Designing a nanobody against a PemK-like toxin

A phenylalanine sits on a helix of our target, a PemK-like plasmid maintenance toxin from Pseudomonadota, with small hydrophobic residues and charged side chains around it and a strand close by. Every structure and outcome here is computed, and none is measured.

Target sequence: MLPTEPKVGWVFRYSYLWHWQHLEGREEGDKDRPALVLAIVETTEDGTPAVRVLPVTHTPPSDPGDAIEIPPATKRRLGLDDERSWIVLTESNRFVWPGPDVRPIDTETGYLGPLPPALFEEIKRRFVELARGQRHRATARSE

Starting nanobody: QVQLQESGGGLVQPGGSLRLSCAASGTDVELSSMGWYRQAPGKERELVASIFLLGGTKYAESVEGRFTISRDNVKNTLYLQMNSLKPEDTAMYYCRDINSGSWGQGTQVTVSS

Here is the predicted structure of the unmutated complex.
């Protein structure tokens, strides 16, 4: 099932396009991965929302400030694997919801679930700090 | 639970100015995408202005250059400064926390001679 509306603070499956892939001229990511709906960042003339999403990775950050680790209990509740995971703060994808890269999953909502509110608030604060320090890259997705 | 309360609407003559306020609780206006919308009788609700998580703004073409969206993070309040008002700006104006989808109750703006 595909999620019909963006749910800010919720995790879904998505074919994320890394910034380095974008710089190579690629328009599609290599695989599906969990991603977080960080914010609705635009509404088109007809009311269709555009979102900013952050990727989840198993790669630890080189700089601790570049990502935030998802706690094991949250990973279990979301149905993620047992490997350590981080929400990357240094880049994002932006697109009109839902777009062609959102992937269906077998849940009632089409989402894996929400982050705990306190964790999501911390992600937002750290994201804003990092972006104001010009350590963030946004990639616009077509369609 | 997000709560939004608009104020500052009223009756004004063409060319006049008003400043709308939206006091927020249950959300942090600095850490959210916020917007002002309006609805004239018999029309659909439309976006007037928005301010994003990182402070960028967007305006409807019909109000650009006349309206300014801003926020006061200490008072947790969103503002809409409306200058050079026209009869076509007559509408109920609504504050929205775009990220949560929550709406205020609205404040009426009437521009009439």
């Amino acid at each position: 099932m595909l999620p019909t509306e963006p749910k800010v603070g919720w995790v879904f499956r998505y074919s994320y396009l890394w910034h380095w892939q974008h710089l190579e001229g690629r328009e599609e990511g290599d695989k599906d991965r969990p991603a977080l709906v960080l914010a609705i960042v635009e509404t088109t003339e007809d009311g269709t929302p555009a979102v900013r999403v952050l990727p989840v990775t198993h790669t630890p950050p080189s700089d601790p400030g570049d990502a935030i680790e998802i706690p094991p209990a949250t990973k279990r509740r979301l149905g993620l694997d047992d490997e350590r995971s981080w929400i990357v703060l240094t880049e994002s994808n932006r697109f009109v919801w839902p777009g062609p890269d959102v992937r269906p999953i077998d849940t009632e909502t089409g989402y894996l679930g929400p982050l705990p509110p306190a964790l999501f608030e911390e992600i937002k604060r750290r994201f804003v700090e990092l972006a104001r320090g010009q350590r963030h890259r946004a990639t616009a997705r077509s369609e | 639970q997000v709560q939004l309360q608009e104020s500052g609407g009223g009756l004004v003559q063409p060319g006049g100015s008003l400043r709308l306020s939206c006091a927020a609780s249950g959300t942090d206006v600095e850490l959210s995408s916020m917007g002002w919308y309006r609805q004239a009788p018999g029309k659909e609700r439309e976006l007037v202005a928005s301010i994003f998580l990182l402070g960028g703004t967007k305006y409807a073409e019909s109000v650009e250059g006349r309206f300014t969206i801003s926020r006061d993070n200490v008072k947790n309040t969103l503002y809409l400064q409306m200058n050079s008002l026209k009869p076509e700006d007559t509408a109920m104006y609504y504050c929205r926390d775009i990220n949560s989808g929550s709406w205020g109750q609205g404040t009426q703006v009437t521009v009439s001679s």

Numbering runs sequentially along each chain, without an antibody scheme. That phenylalanine is the target's Phe127, on the helix spanning Glu121 to Arg132, and the strand includes Ala39 to Thr43. All substitutions are in the binder. Each mutant is compared with the reference, the best design so far.

Problem. Gain, loss or no change from G56D, in CDR2?

Solution. A predicted gain. Neither glycine nor aspartate touches the target steadily here, so contacts do not explain it. This mutant becomes the reference.

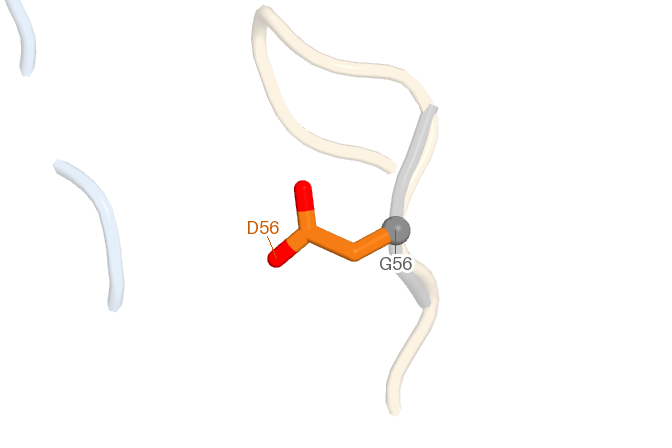
G56D, with no target residue near enough to draw; close-ups show the old side chain in gray, the new in orange and target residues in blue. Dashes in these pictures mark polar contacts in a single prediction; the discussion ignores those that don't recur across predictions.

Problem. Would L31I in CDR1, together with L53Y in CDR2, count as affinity maturation?

Solution. No, predicted affinity erodes sharply. In the reference, Leu31 grazes the target's helix, while Leu53 lies against its Leu38, Phe127 and Val128. The mutant cannot be placed reliably. Tyrosine may be too bulky for that hydrophobic patch, but either substitution could be responsible.

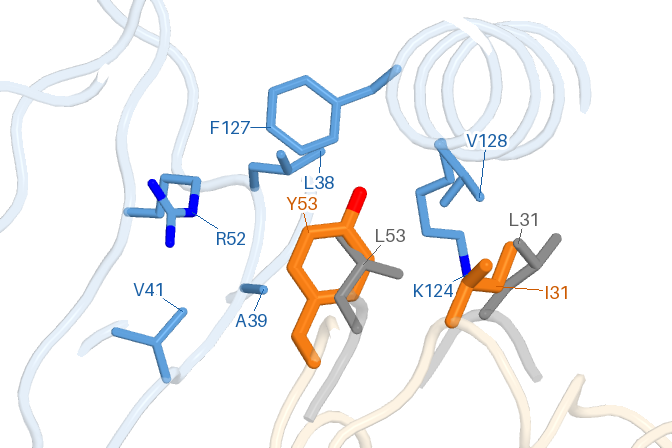
L53Y and L31I, with target residues including Leu38, Lys124, Phe127 and Val128.

Problem. Is the CDR1 mutant S33L better than the reference, worse, or the same?

Solution. Far worse, by prediction. Ser33 hydrogen-bonds to the backbone of the target's Ile40, and with leucine no dependable binding arrangement emerges. Leucine has no hydroxyl and probably needs more room than the strand allows.

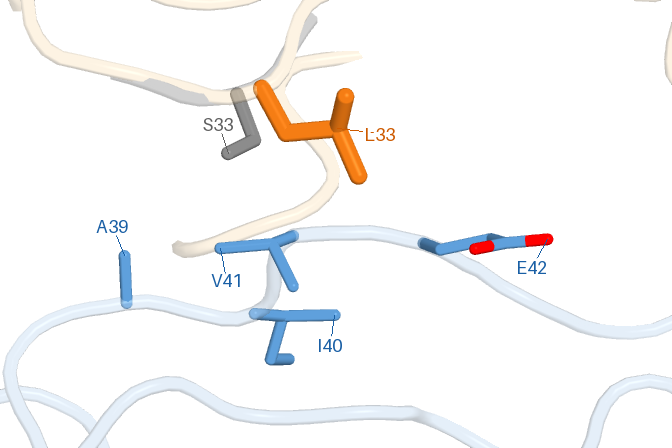
S33L beside the target's Ala39, Ile40, Val41 and Glu42.

Problem. Would you keep F52L, in CDR2, or drop it?

Solution. Drop it; modelled binding suffers. Phe52 covers the target's Ile40, Val41 and Glu42, whereas leucine reaches only Val41. A broad ring seems to suit this stretch of strand better.

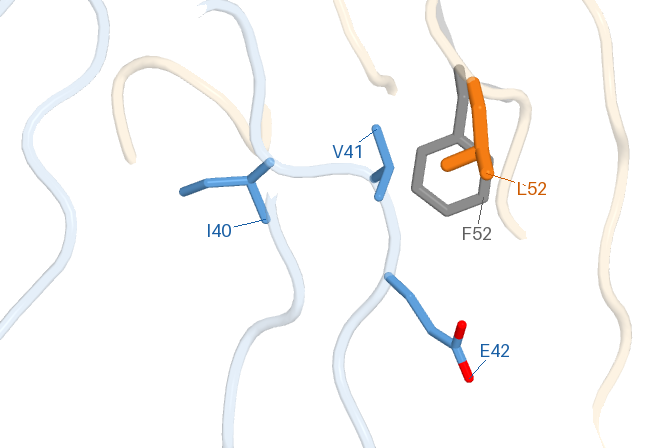
F52L with the target's Ile40, Val41 and Glu42.

Problem. What would you expect from D28T, in CDR1?

Solution. Expect stronger binding, probably. Asp28 has no lasting contact, but threonine hydrogen-bonds to the target's Glu121. A neutral hydroxyl can donate to a carboxylate that aspartate would tend to repel. The binder's Leu31 also settles against Glu121, and its Leu53 against Ala39. The reference now carries D28T and G56D.

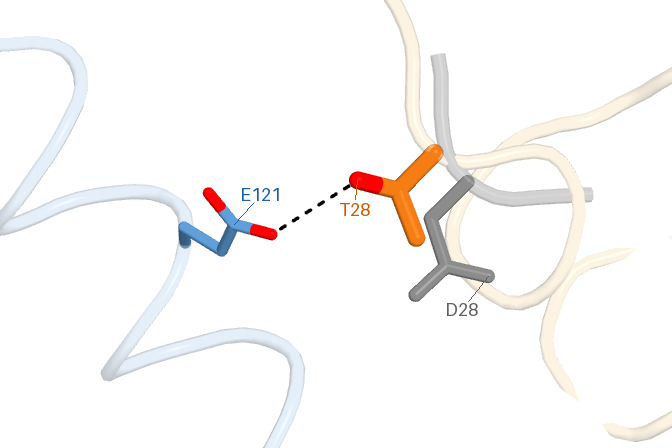
D28T with the target's Glu121.

Problem. Claim: the mutant with L31Q and S33L binds about as well as the reference. True or false?

Solution. False; it is predicted to bind far worse. The reference rests Leu31 against the target's Glu121, Lys124 and Arg125 and bonds Ser33 to the Ile40 backbone, but the mutant's position is uncertain. S33L alone already had this effect, so we learn little about glutamine.

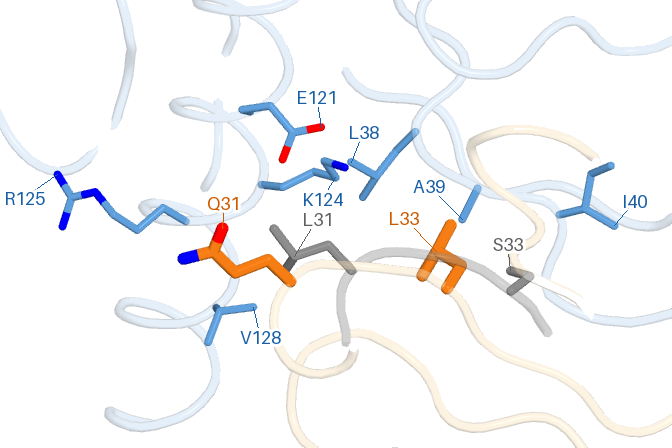
L31Q and S33L, with target residues including Ile40, Glu121, Lys124 and Arg125.

Problem. Gain, loss or no change from F52L combined with N99I, in CDR3?

Solution. A large predicted loss. Before the substitutions, Phe52 covers the target's strand and Asn99 touches its Val8; afterwards, there is no trustworthy placement. F52L alone cost less in an earlier reference, which suggests, without proving, that isoleucine adds to the damage.

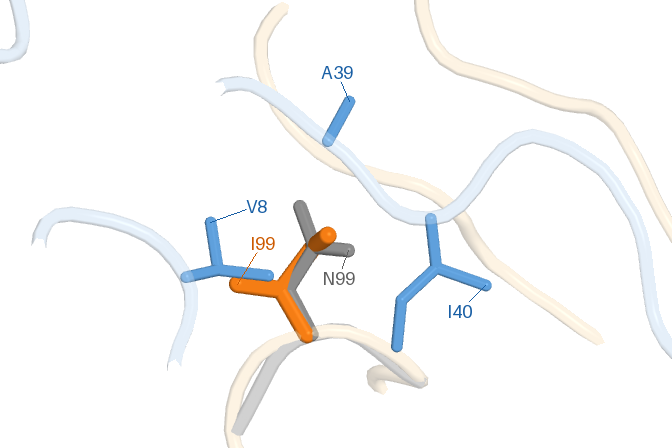
N99I laid onto the earlier design's pose, with the target's Val8, Ala39 and Ile40.

Problem. Would K58H, in CDR2, be an affinity-maturing change?

Solution. No, computed affinity stays about flat. Lys58 forms a salt bridge with the target's Glu42, and histidine makes no stable contact. The bridge apparently contributes little, perhaps because water competes for both charges. The reference keeps lysine.

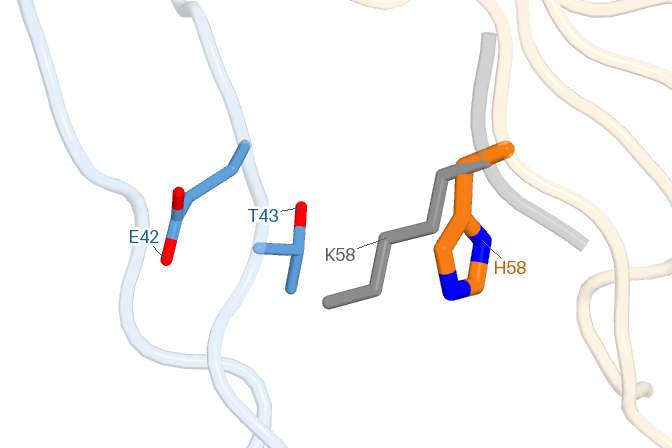
K58H with the target's Glu42 and Thr43.

Problem. Is the CDR2 mutant L54V better, worse, or the same?

Solution. Worse, as modelled. Leu54 meets the target's Phe127, Val128 and Ala131. Valine misses Val128, and the neighbouring Leu53 loses the target's Ala39. A shorter side chain that branches next to the backbone probably fits this helical face less well.

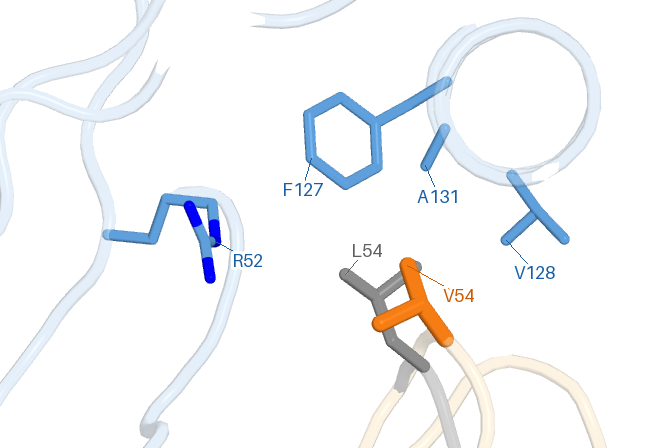
L54V with the target's Arg52, Phe127, Val128 and Ala131.

Problem. Would you keep or drop the mutant with T28D and D56S?

Solution. Drop it; predicted binding suffers badly. Restoring Asp28 removes the hydrogen bond to the target's Glu121, and the binder's Leu31 trades Glu121 for Val128. Position 56 has no persistent contact with either side chain. The lost bond is a plausible cause, though D56S may contribute too.

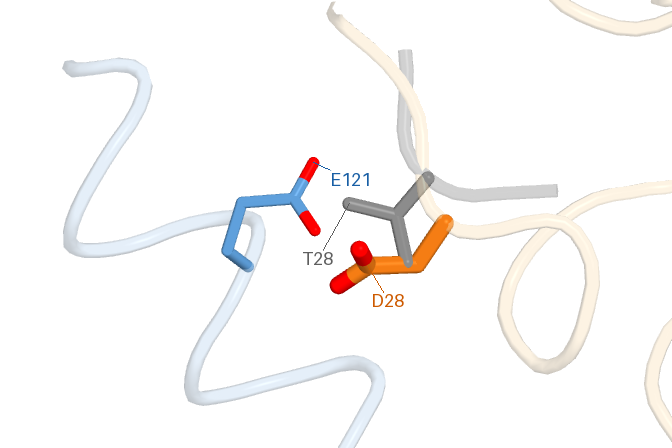
T28D with the target's Glu121.

Problem. What would you expect from L31V together with N99D?

Solution. Expect weaker binding, likely. Where Leu31 spans the target's Glu121, Lys124 and Arg125, valine touches only Lys124. Asp99 retains asparagine's contact with Val8 and adds a hydrogen bond to the Ile40 backbone, while the binder's Lys58 loses its salt bridge. Reduced coverage of the helix may explain the result, but the substitutions are not separated.

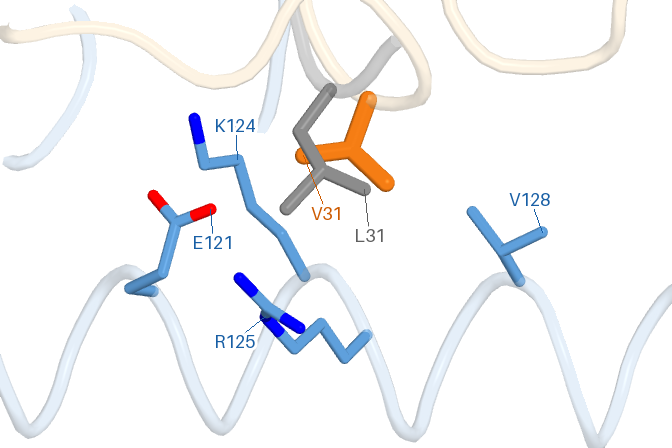
L31V with the target's Glu121, Lys124, Arg125 and Val128.

Problem. Claim: the mutant with L53I and N99D binds about as well as the reference. True or false?

Solution. False; it is predicted to bind better. Ile53 keeps the target's Ala39, Phe127 and Val128 and exchanges Leu38 for Lys124. Asp99 again touches Val8 and bonds to the Ile40 backbone, where a carboxylate can accept an amide hydrogen. The binder's Glu30 gains a salt bridge with Arg125. Neither substitution can claim sole credit, and both join the reference.

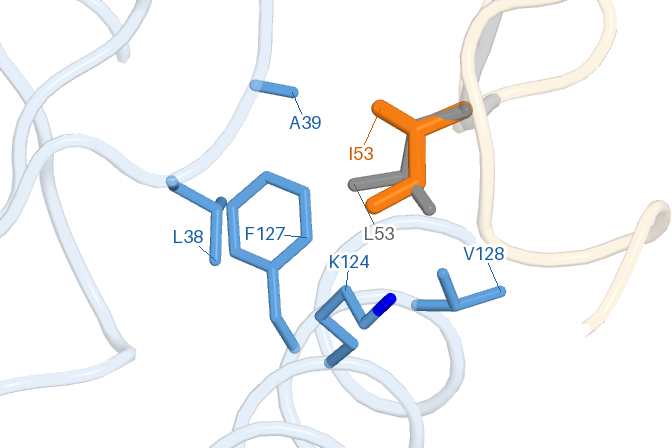
L53I with the target's Leu38, Ala39, Lys124, Phe127 and Val128.

Problem. Gain, loss or no change from L54I?

Solution. A computed loss. Like valine, isoleucine holds the target's Phe127 and Ala131 but lets go of Val128. The binder's Glu30 also loses its bridge to Arg125. Since isoleucine and leucine are the same size, shape is the likelier explanation.

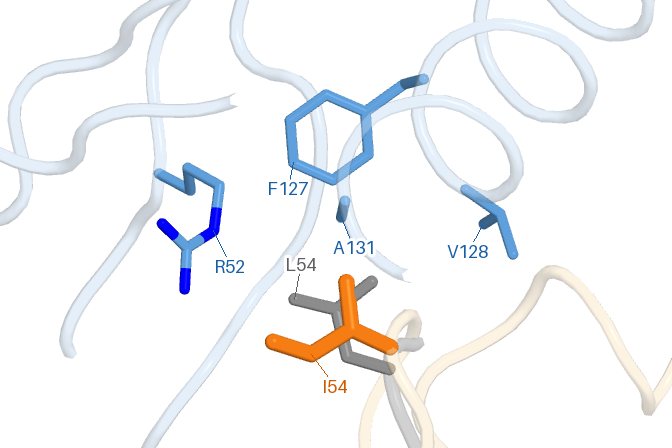
L54I with the target's Arg52, Phe127, Val128 and Ala131.

Problem. Would S33D mature affinity?

Solution. No, modelled affinity falls steeply. The reference has Ser33 bonded to the target's Ile40 backbone, while the mutant finds no convincing position. Aspartate and leucine both fare poorly, so this spot seems to need something small and neutral with a hydroxyl.

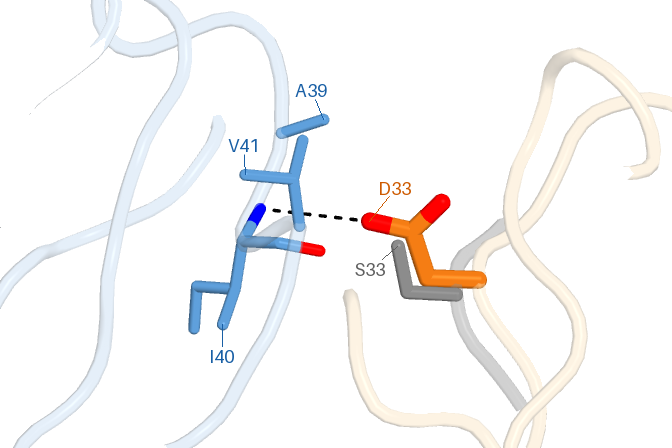
S33D beside the target's Ala39, Ile40 and Val41.

Problem. Is the I53Y mutant better, worse, or the same?

Solution. Far worse, in the prediction. Tyrosine keeps the target's Ala39, Phe127 and Val128, swaps Lys124 for Val41, and even hydrogen-bonds to Arg52. However, the binder's Leu54 loses Phe127, and its Glu30 switches from Arg125 to Arg132. The large ring probably disturbs its neighbours' fit by more than a new bond repays, which agrees with the earlier L53Y mutant.

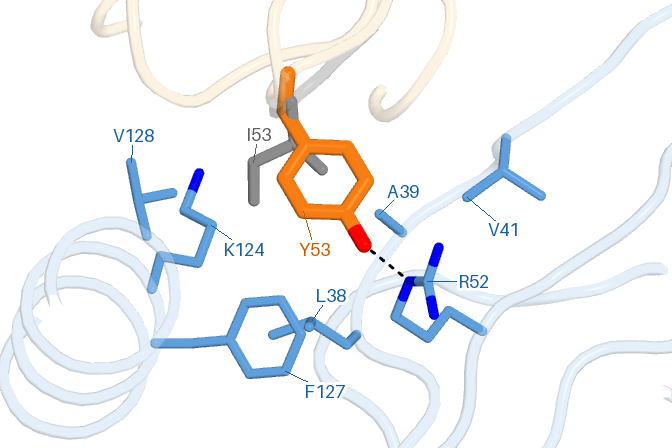
I53Y with target residues including Ala39, Val41, Arg52, Phe127 and Val128.

Problem. Would you keep or drop L31I combined with L54M?

Solution. Drop it; computed binding suffers. Ile31 keeps the target's Lys124 and gains Val128, but gives up Glu121 and Arg125. Met54 retains Phe127 while losing Val128 and Ala131. The binder's Glu30 moves from Arg125 to Arg132, and its Ile53 picks up Leu38. Both replacements seem to cover the helix less well, so the blame cannot be assigned.

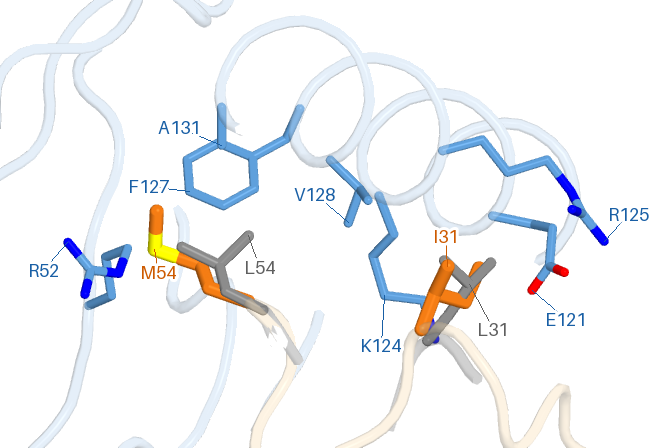
L31I and L54M, with target residues including Glu121, Lys124, Arg125, Phe127 and Ala131.

The best design overall carries D28T, L53I, G56D and N99D. It is predicted to bind far better than the starting nanobody, with a confidently modelled interface.

Final nanobody: QVQLQESGGGLVQPGGSLRLSCAASGTTVELSSMGWYRQAPGKERELVASIFILGDTKYAESVEGRFTISRDNVKNTLYLQMNSLKPEDTAMYYCRDIDSGSWGQGTQVTVSS

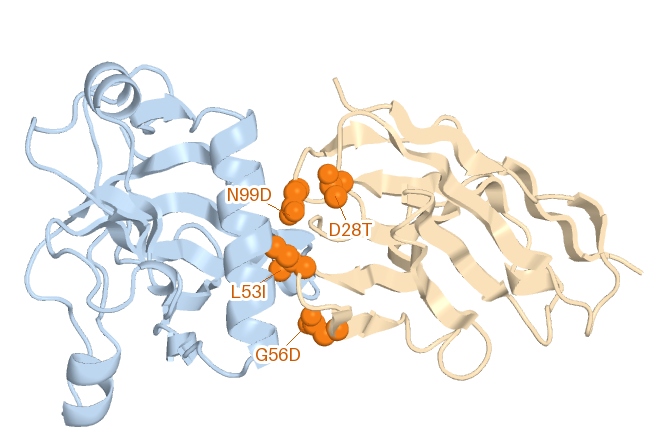
The final complex, with the target in pale blue, the binder in pale orange and side chains that differ from the start as orange spheres.

What, then, does this target want? Along its helix, the predictions favor aliphatic side chains of the right shape: binder Leu54 over Phe127, Val128 and Ala131, and Ile53 between that helix and Ala39. They also favor Leu31 along Glu121, Lys124 and Arg125, although its replacements always come with another substitution. A neutral hydrogen-bond donor, Thr28, suits the target's Glu121, and binder Glu30 pairs with Arg125.

Along the target's strand, the predictions favor a small hydroxyl at binder position 33 and an aromatic ring at 52. Binder Ile98 rests on Ile40, and Asp99 bonds to that residue's backbone, though its benefit appears only alongside Ile53. Asp56 is favored for reasons the contacts do not reveal, while the Lys58 salt bridge looks dispensable. The binder's framework Arg71 lies near the like-charged target Arg132, a possible repulsion that remains untested.

The predictions argue against bulk or charge at binder position 33, tyrosine at 53, valine or isoleucine at 54, leucine at 52, and aspartate at 28.